# Nanobody variants against a Siphonobacter protein

The target is a 4'-phosphopantetheinyl transferase domain-containing protein from Siphonobacter.

Target sequence: MIDLVDLAQARRDSNWQRRGFLDKVFLPDEQQRIRTASDPDRMVWTLWSMKESVYKQHPAAGRAFVPLQIHCFELDRDSGLGRVSYQQSCLYTQTQHTHPYILTLASTVPVFDRARVLGLSESSYASQHAALRQAIRSEAALRYGDGAFVKDTDGAPYWQQTTTGLNIPLGISHHGHYGAFVLPTV

Starting nanobody, numbered sequentially rather than by an antibody scheme: EVQLVESGGGVVQPGGSLRLSCAASGFTISKKVMYWYRQAAGIERELIASIFSSGETYYVDSVKGRFTISRDNSENTMYLQMNSLRAEDTGLYYCARLKPLGYDSDGQPGSSNFYWGQGTLVTVSS

Here is the predicted structure of the unmutated complex.
Amino acid sequence: MIDLVDLAQARRDSNWQRRGFLDKVFLPDEQQRIRTASDPDRMVWTLWSMKESVYKQHPAAGRAFVPLQIHCFELDRDSGLGRVSYQQSCLYTQTQHTHPYILTLASTVPVFDRARVLGLSESSYASQHAALRQAIRSEAALRYGDGAFVKDTDGAPYWQQTTTGLNIPLGISHHGHYGAFVLPTV
Amino acid sequence: EVQLVESGGGVVQPGGSLRLSCAASGFTISKKVMYWYRQAAGIERELIASIFSSGETYYVDSVKGRFTISRDNSENTMYLQMNSLRAEDTGLYYCARLKPLGYDSDGQPGSSNFYWGQGTLVTVSS
């Protein structure tokens, strides 16, 4: 699916340099990639967002997020394409870098649906969440026709088309002052 | 300047074989993820295969086992070996490379923001 990291928010909320953090989250080859990166902070959040987006893509209902079970084994820095191993499957990622954020998409094929990113200037999480949901509703209605948000038992979001009852899986991420979504081609 | 030039298309009977070439210039092909797409008349381009810088490959189900993507790094050229060709394989075949998504990109991730070749036509008919 999708994972966005607001880099300023991540620096406030996390000290990835504290003892034990890298060993809890990253495999030895991933740690080496962090150590040798020109920007280790961005590499940490790139690899983190690859793991999160792949976890969200995988339909393992009820499974805990365990970063060490997700192996980011290939990353092309130019195109942002990555390869990730999870539960005996190879998944693909694409990471966009901007100054304020990192955005990662995950897919079962090495191509990806279009994403939208919004700045969320509202002061509360609830207002930001509402603004993001409204933007998604507007675009989903245009692309899929009338419908509504629904969630499965694990909280995963879908667009339920009014006319067909078809549930279309949505990718949504909100972190700090940014929101992102992907509406898959159907 | 990135350029991709496809060649090797032609007319072939069902069950036949063709080898397509994609000559790359302006970049090192072995350092990028490369793609083959095809387009039948009146249809959007569809993914066929890709090859990662590591040499790992992906194929869509409709061509798996019949098509082989490869590259010759000394010639900076990618290939698509197509065997057991079928009428539904008829179309214009493109090689492609994603454009960079760096900090100055106007594109959004997940779009068809590729450098494309001109295409080479493959016709499978009796």

All structures and effects on binding are computed estimates, presumably reasonable but never measured.

## Pro100 to Arg

Against the target, mutating binder Pro100 to Arg makes for a far worse predicted binder. This CDR3 proline rests against target Asp78, but the arginine candidate cannot be placed reliably. Although arginine could in principle pair with aspartate, the loop may depend more on proline's compact, rigid ring.

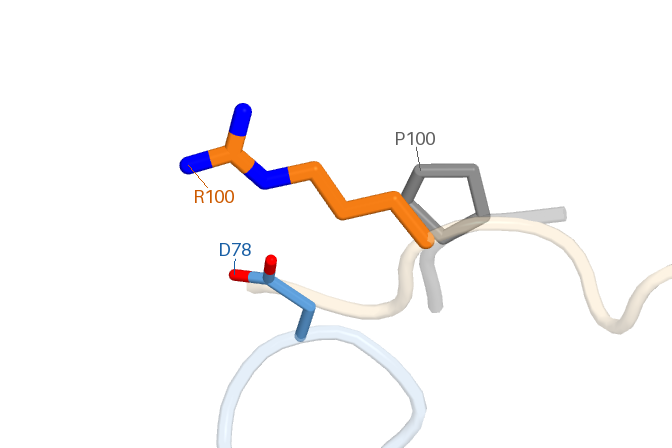
Pro100 to Arg beside target Asp78, with the old side chain gray, the new one orange and the target blue. Dashes in these pictures mark polar contacts in a single prediction; the discussion ignores those that don't recur across predictions.

## Tyr35 to Ser

With Tyr35 to Ser installed in CDR1, the binder is expected to prove greatly inferior. Tyrosine lies against target Pro110 and hydrogen-bonds to its backbone. Serine keeps a hydroxyl but is probably too short for either role, and no dependable complex emerges.

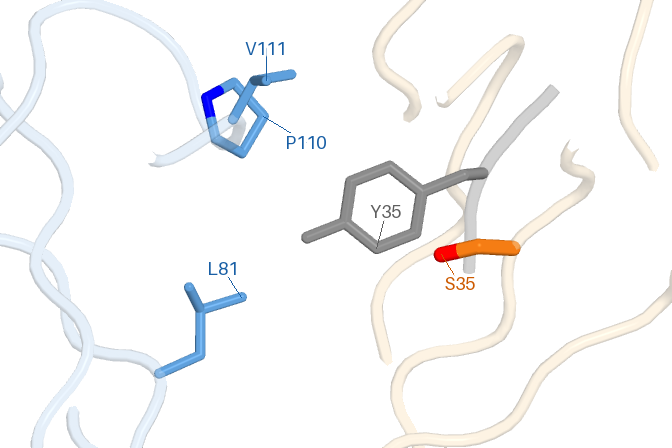
Tyr35 to Ser, with target Leu81, Pro110 and Val111.

## Gly107 to Lys

Should the binder carry Gly107 to Lys, its predicted affinity falls. This CDR3 glycine has no steady target partner, and the candidate's placement is uncertain, so contacts do not explain the loss. The loop may need glycine's backbone freedom.

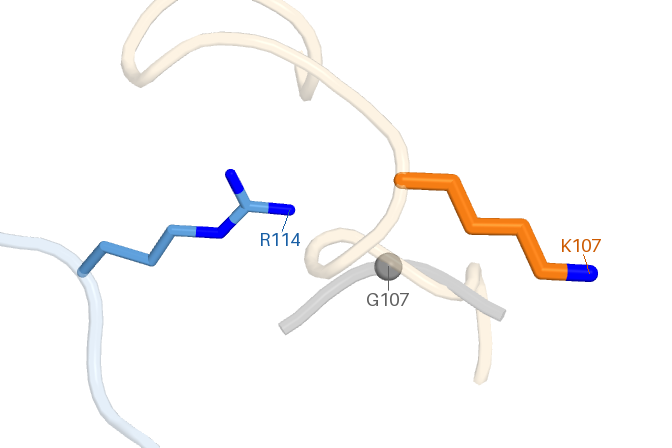
Gly107 to Lys, laid onto the working design's pose, near target Arg114.

## Pro109 to Tyr

Should Pro109 to Tyr be made in CDR3, modelled recognition of the target continues essentially unaltered. Proline touches target Gln96 and Leu103, whereas tyrosine meets target Val117 and forms a backbone hydrogen bond with Ala115. Binder Tyr103 also leaves target Thr98. Gains and losses appear to cancel, and proline stays.

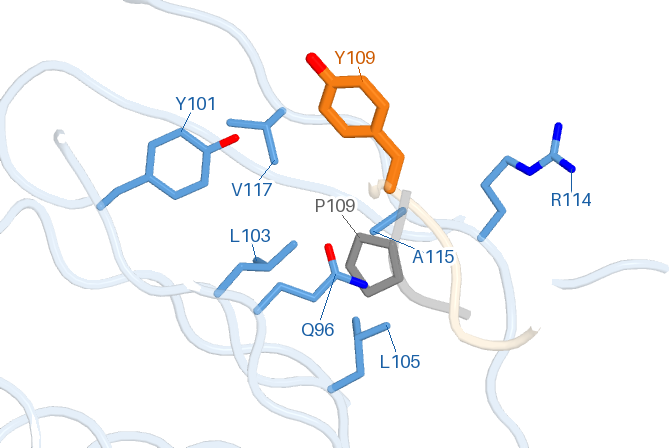
Pro109 to Tyr, with target Gln96, Leu103, Ala115 and Val117.

## Leu101 to Arg

In this candidate, Leu101 to Arg is predicted to render the binder far less sticky toward the target. The CDR3 leucine leans on target Gln94, while arginine leaves the binding arrangement unresolved. A long, charged side chain may be hard to accommodate where a nonpolar one sits.

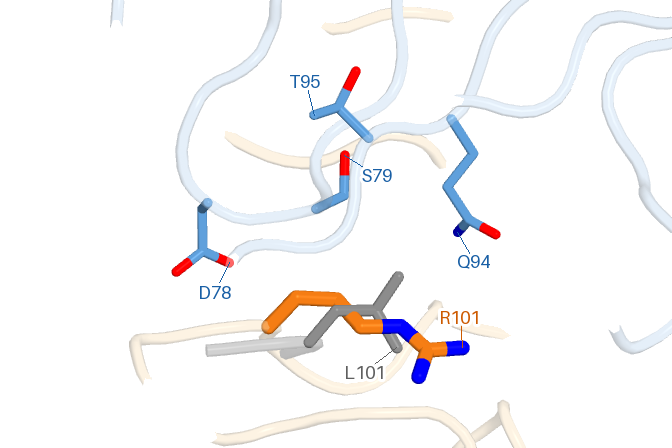
Leu101 to Arg, with target Asp78, Ser79, Gln94 and Thr95.

## Phe52 to Tyr

Mutating Phe52 to Tyr makes for a much worse binder in the prediction. This CDR2 ring nestles among target Glu74, Leu81, Arg83, Tyr92 and Pro110. With tyrosine, the candidate has no convincing placement, suggesting that the pocket lacks room or a partner for the added hydroxyl.

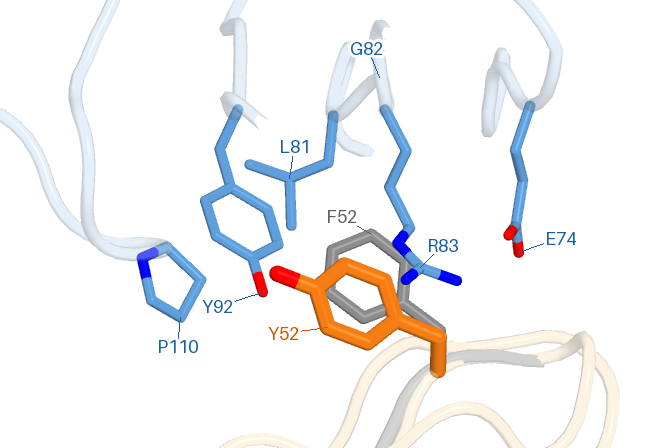
Phe52 to Tyr, laid onto the working design's pose, among target Glu74, Leu81, Arg83, Tyr92 and Pro110.

## Pro109 to Gln

With Pro109 to Gln installed, the binder is expected to prove roughly equivalent. Glutamine keeps the contact with target Leu103 and trades that with Gln96 for a backbone hydrogen bond to Ala115. Binder Ser53 loses its hydrogen bond to target Glu74. Position 109 seems tolerant, but the mutation is not retained.

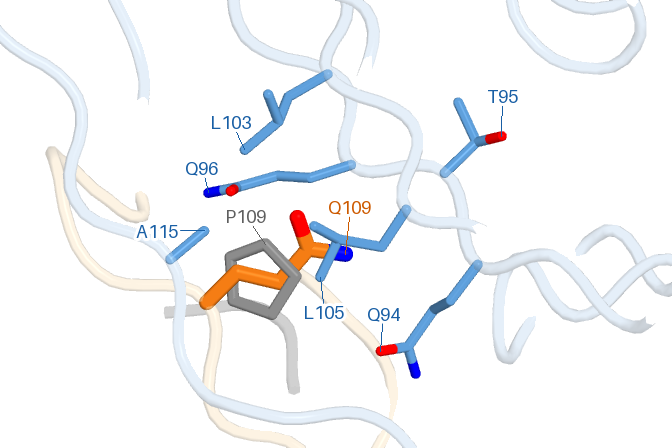
Pro109 to Gln, with target Gln96, Leu103 and Ala115.

## Phe52 to Asn

Should the binder carry Phe52 to Asn, its computed affinity falls sharply. The ring that fits between target Leu81, Tyr92 and their neighbours is gone, and the complex becomes uncertain. Since both a larger and a smaller polar replacement fare badly, the pocket probably selects for phenylalanine's shape and nonpolar character.

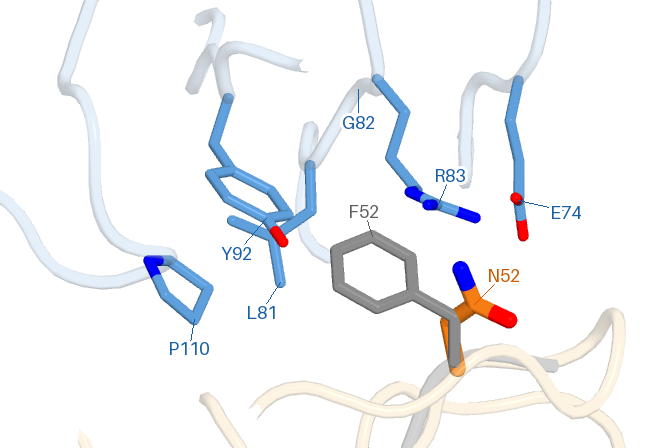
Phe52 to Asn, laid onto the working design's pose, among target Leu81, Arg83, Tyr92 and Pro110.

## Tyr35 to Leu

Should binder Tyr35 be mutated to Leu, predicted recognition deteriorates severely. Leucine offers nonpolar bulk but cannot reproduce the hydrogen bond to the backbone of target Pro110, and no trustworthy pose results. Alongside the serine candidate, this suggests a need for both the ring's reach and its hydroxyl.

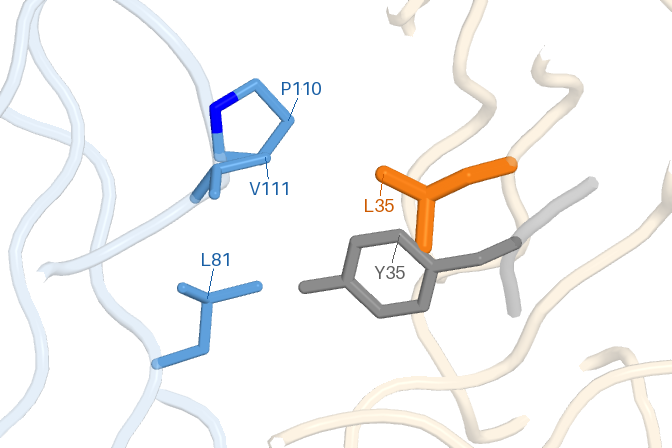
Tyr35 to Leu, with target Leu81, Pro110 and Val111.

## Tyr58 to Phe

Here, Tyr58 to Phe in CDR2 is predicted to render the binder stickier toward the target. Either ring lies against target Tyr92, Val109 and Pro110, and binder Ser53 loses its hydrogen bond to target Glu74, so no new contact explains the gain. This largely nonpolar patch may prefer a ring without a hydroxyl. The candidate becomes the working design.

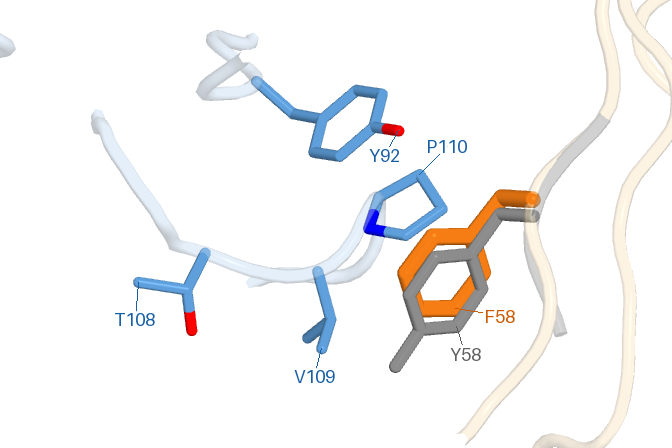
Tyr58 to Phe, with target Tyr92, Val109 and Pro110.

## Glu56 to Trp

Against the target, Glu56 to Trp in CDR2 makes for a better predicted binder. Glutamate lies along target Arg83 and forms a salt bridge with it. Tryptophan gives up the charge pairing but still covers Arg83, reaches target Cys90 and hydrogen-bonds to Tyr92, while binder Phe52 renews its contact with target Pro110. The broad indole and its hydrogen-bond donor plausibly outweigh the lost bridge. Trp56 joins Phe58 in the working design.

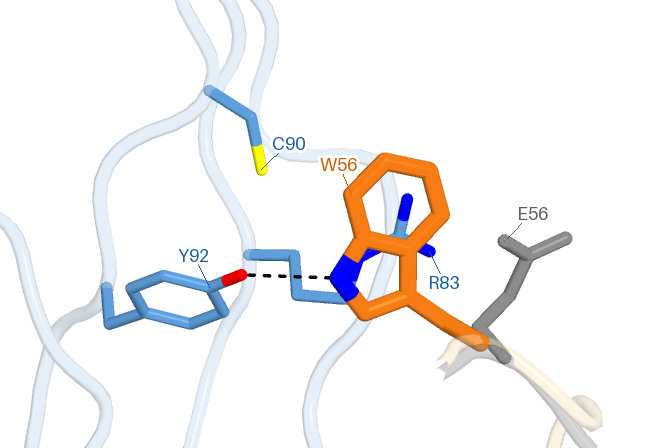
Glu56 to Trp, with target Arg83, Cys90 and Tyr92.

## Ser53 to Glu

With Ser53 to Glu installed in CDR2, the binder is expected to be about as good as before. Both residues only graze target Glu74, which may be why the like charge is tolerated. Binder Asp104 gains a salt bridge to target Arg114, while binder Leu98 loses contact with target Leu81. The working design keeps serine.

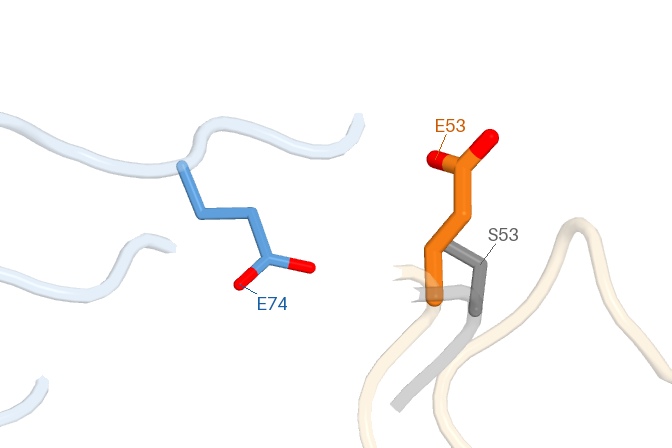
Ser53 to Glu beside target Glu74.

## Ser111 to Gly

Should the binder carry Ser111 to Gly in CDR3, its predicted affinity rises. Serine brushes target Arg114, and glycine lightly approaches Gln94, Phe112 and Asp113 as well. Binder Asp104 gains a salt bridge to target Arg114. Removing the side chain may let the loop settle closer, and Gly111 enters the working design.

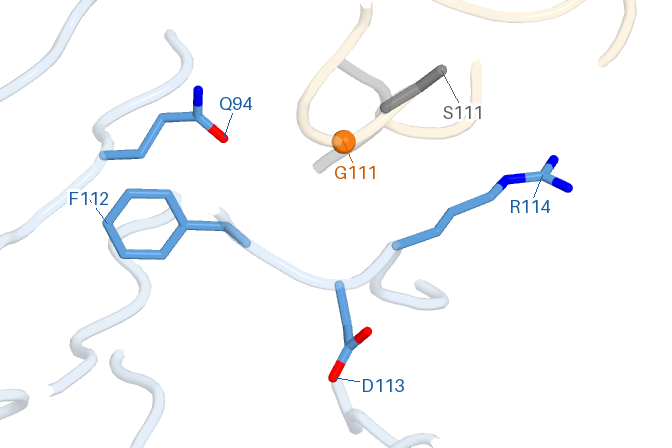
Ser111 to Gly, with target Gln94, Phe112, Asp113 and Arg114.

## Asp104 to Tyr

Should Asp104 to Tyr be made in CDR3, modelled recognition remains much the same. Packing against target Arg114 replaces the salt bridge. A backbone hydrogen bond to target Gln96 passes from binder Gly102 to Gly110, and binder Phe114 meets target Val111. The bridge thus appears replaceable, though the working design retains aspartate.

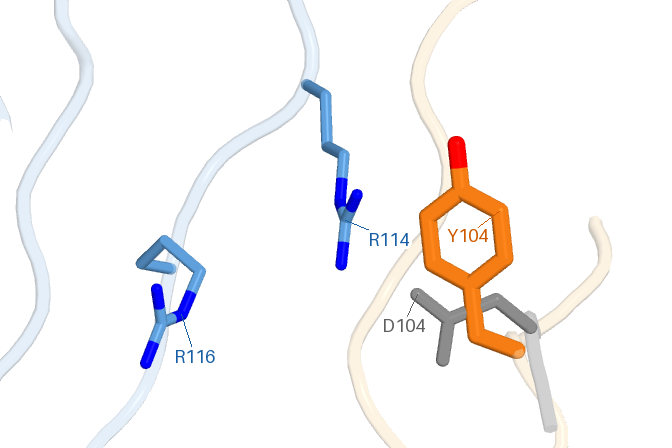
Asp104 to Tyr, with target Arg114 and Arg116.

## Leu98 to Tyr

In the prediction, Leu98 to Tyr in CDR3 leaves the binder about as sticky as before. Either side chain contacts target Leu81. Binder Tyr35 gains target Leu81, binder Leu47 gains target Pro110, and binder Phe52 exchanges target Leu81 for Glu74. Binder Asp104 and Ser112 lose their respective contacts with target Arg114 and Val111. The reshuffling apparently balances out, and leucine stays.

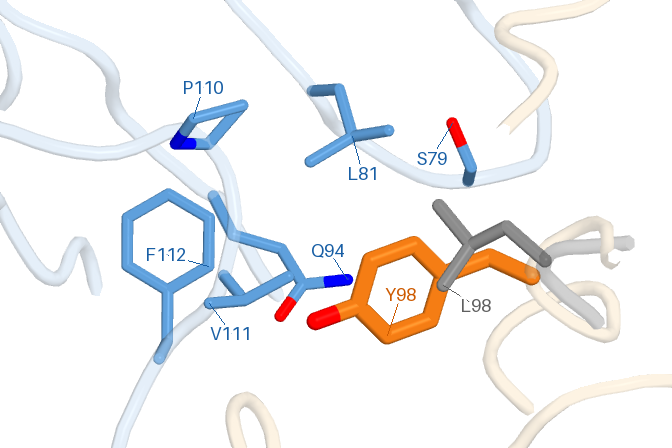
Leu98 to Tyr, with target Ser79, Leu81, Pro110 and Val111.

## Leu101 to Pro

Mutating Leu101 to Pro makes for a binder of essentially unchanged predicted strength. In the working design, leucine touches target Ser79, Gln94 and Gln96, and proline keeps Ser79 and Gln96. A smaller nonpolar residue seems sufficient, but it is not adopted.

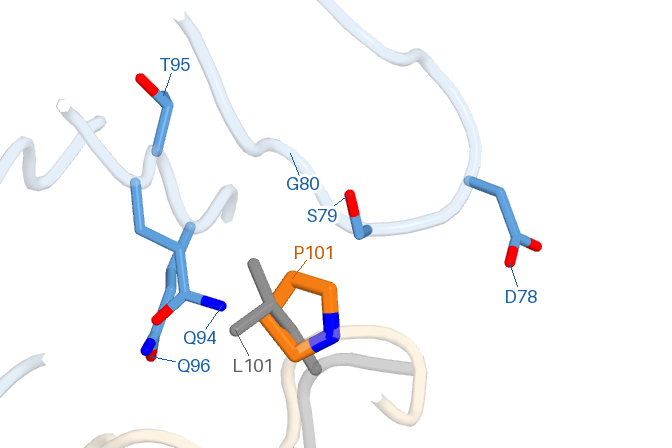
Leu101 to Pro, with target Ser79, Gln94 and Gln96.

## Leu101 to Asp

With Leu101 to Asp installed, the binder is expected to prove far inferior. Aspartate only skims target Ser79, Gln94, Gln96 and their neighbours. Binder Gly102, Tyr103 and Asp104 also lose their respective contacts with target Gln96, Thr98 and Arg114. Since arginine likewise fares badly and proline does not, the site probably disfavors charge of either sign. Leucine is kept.

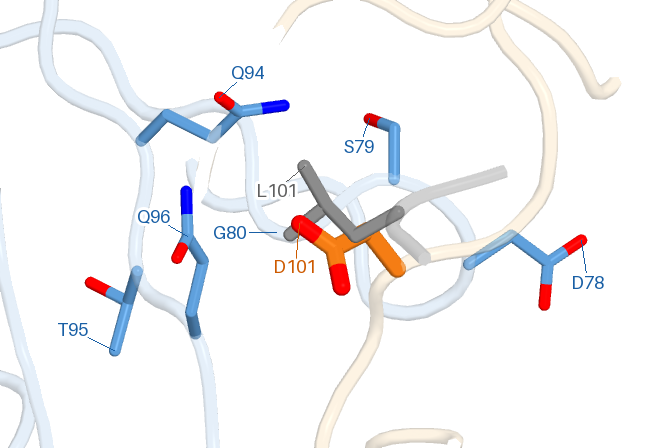
Leu101 to Asp, with target Ser79, Gly80, Gln94, Thr95 and Gln96.

## Tyr58 to Phe, Glu56 to Trp and Ser111 to Gly together

The best design overall combines these three mutations. It is predicted to bind far better than the starting nanobody, and its interface is modelled with confidence.

Final sequence: EVQLVESGGGVVQPGGSLRLSCAASGFTISKKVMYWYRQAAGIERELIASIFSSGWTFYVDSVKGRFTISRDNSENTMYLQMNSLRAEDTGLYYCARLKPLGYDSDGQPGGSNFYWGQGTLVTVSS

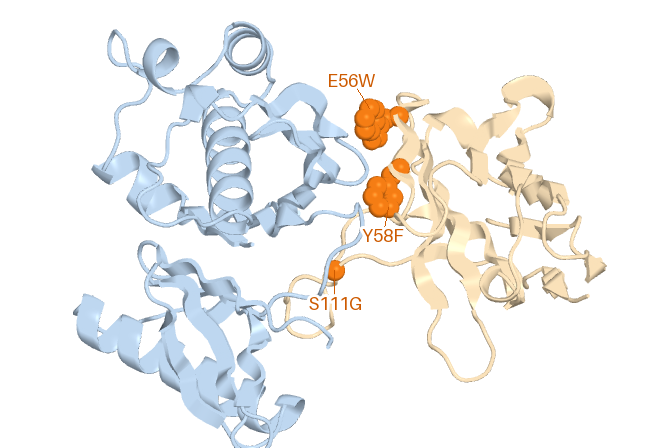
The final complex, with the target pale blue, the binder pale orange and binder Trp56, Phe58 and Gly111 as orange spheres.

## What the target asks of a binder

The predictions favor an aromatic cluster over target Leu81, Arg83, Tyr92 and Val109 through Val111. On the binder, this means tyrosine at 35 to reach the target backbone, phenylalanine at 52 and 58 for nonpolar packing, and tryptophan at 56 for broad contact and a hydrogen bond. Binder Lys32, Ser53 and Ser54 add polar contacts to target Asp78, Asp76 and Glu74, respectively.

In CDR3, the predictions favor proline at 100, a nonpolar residue such as leucine or proline at 101, and glycine at 107 and 111. Binder positions 53, 98, 104 and 109 accept the replacements tried without clear benefit. The changes to avoid are shortening Tyr35, making Phe52 polar, even by a hydroxyl, placing either charge at 101, and putting long basic side chains at 100 or 107.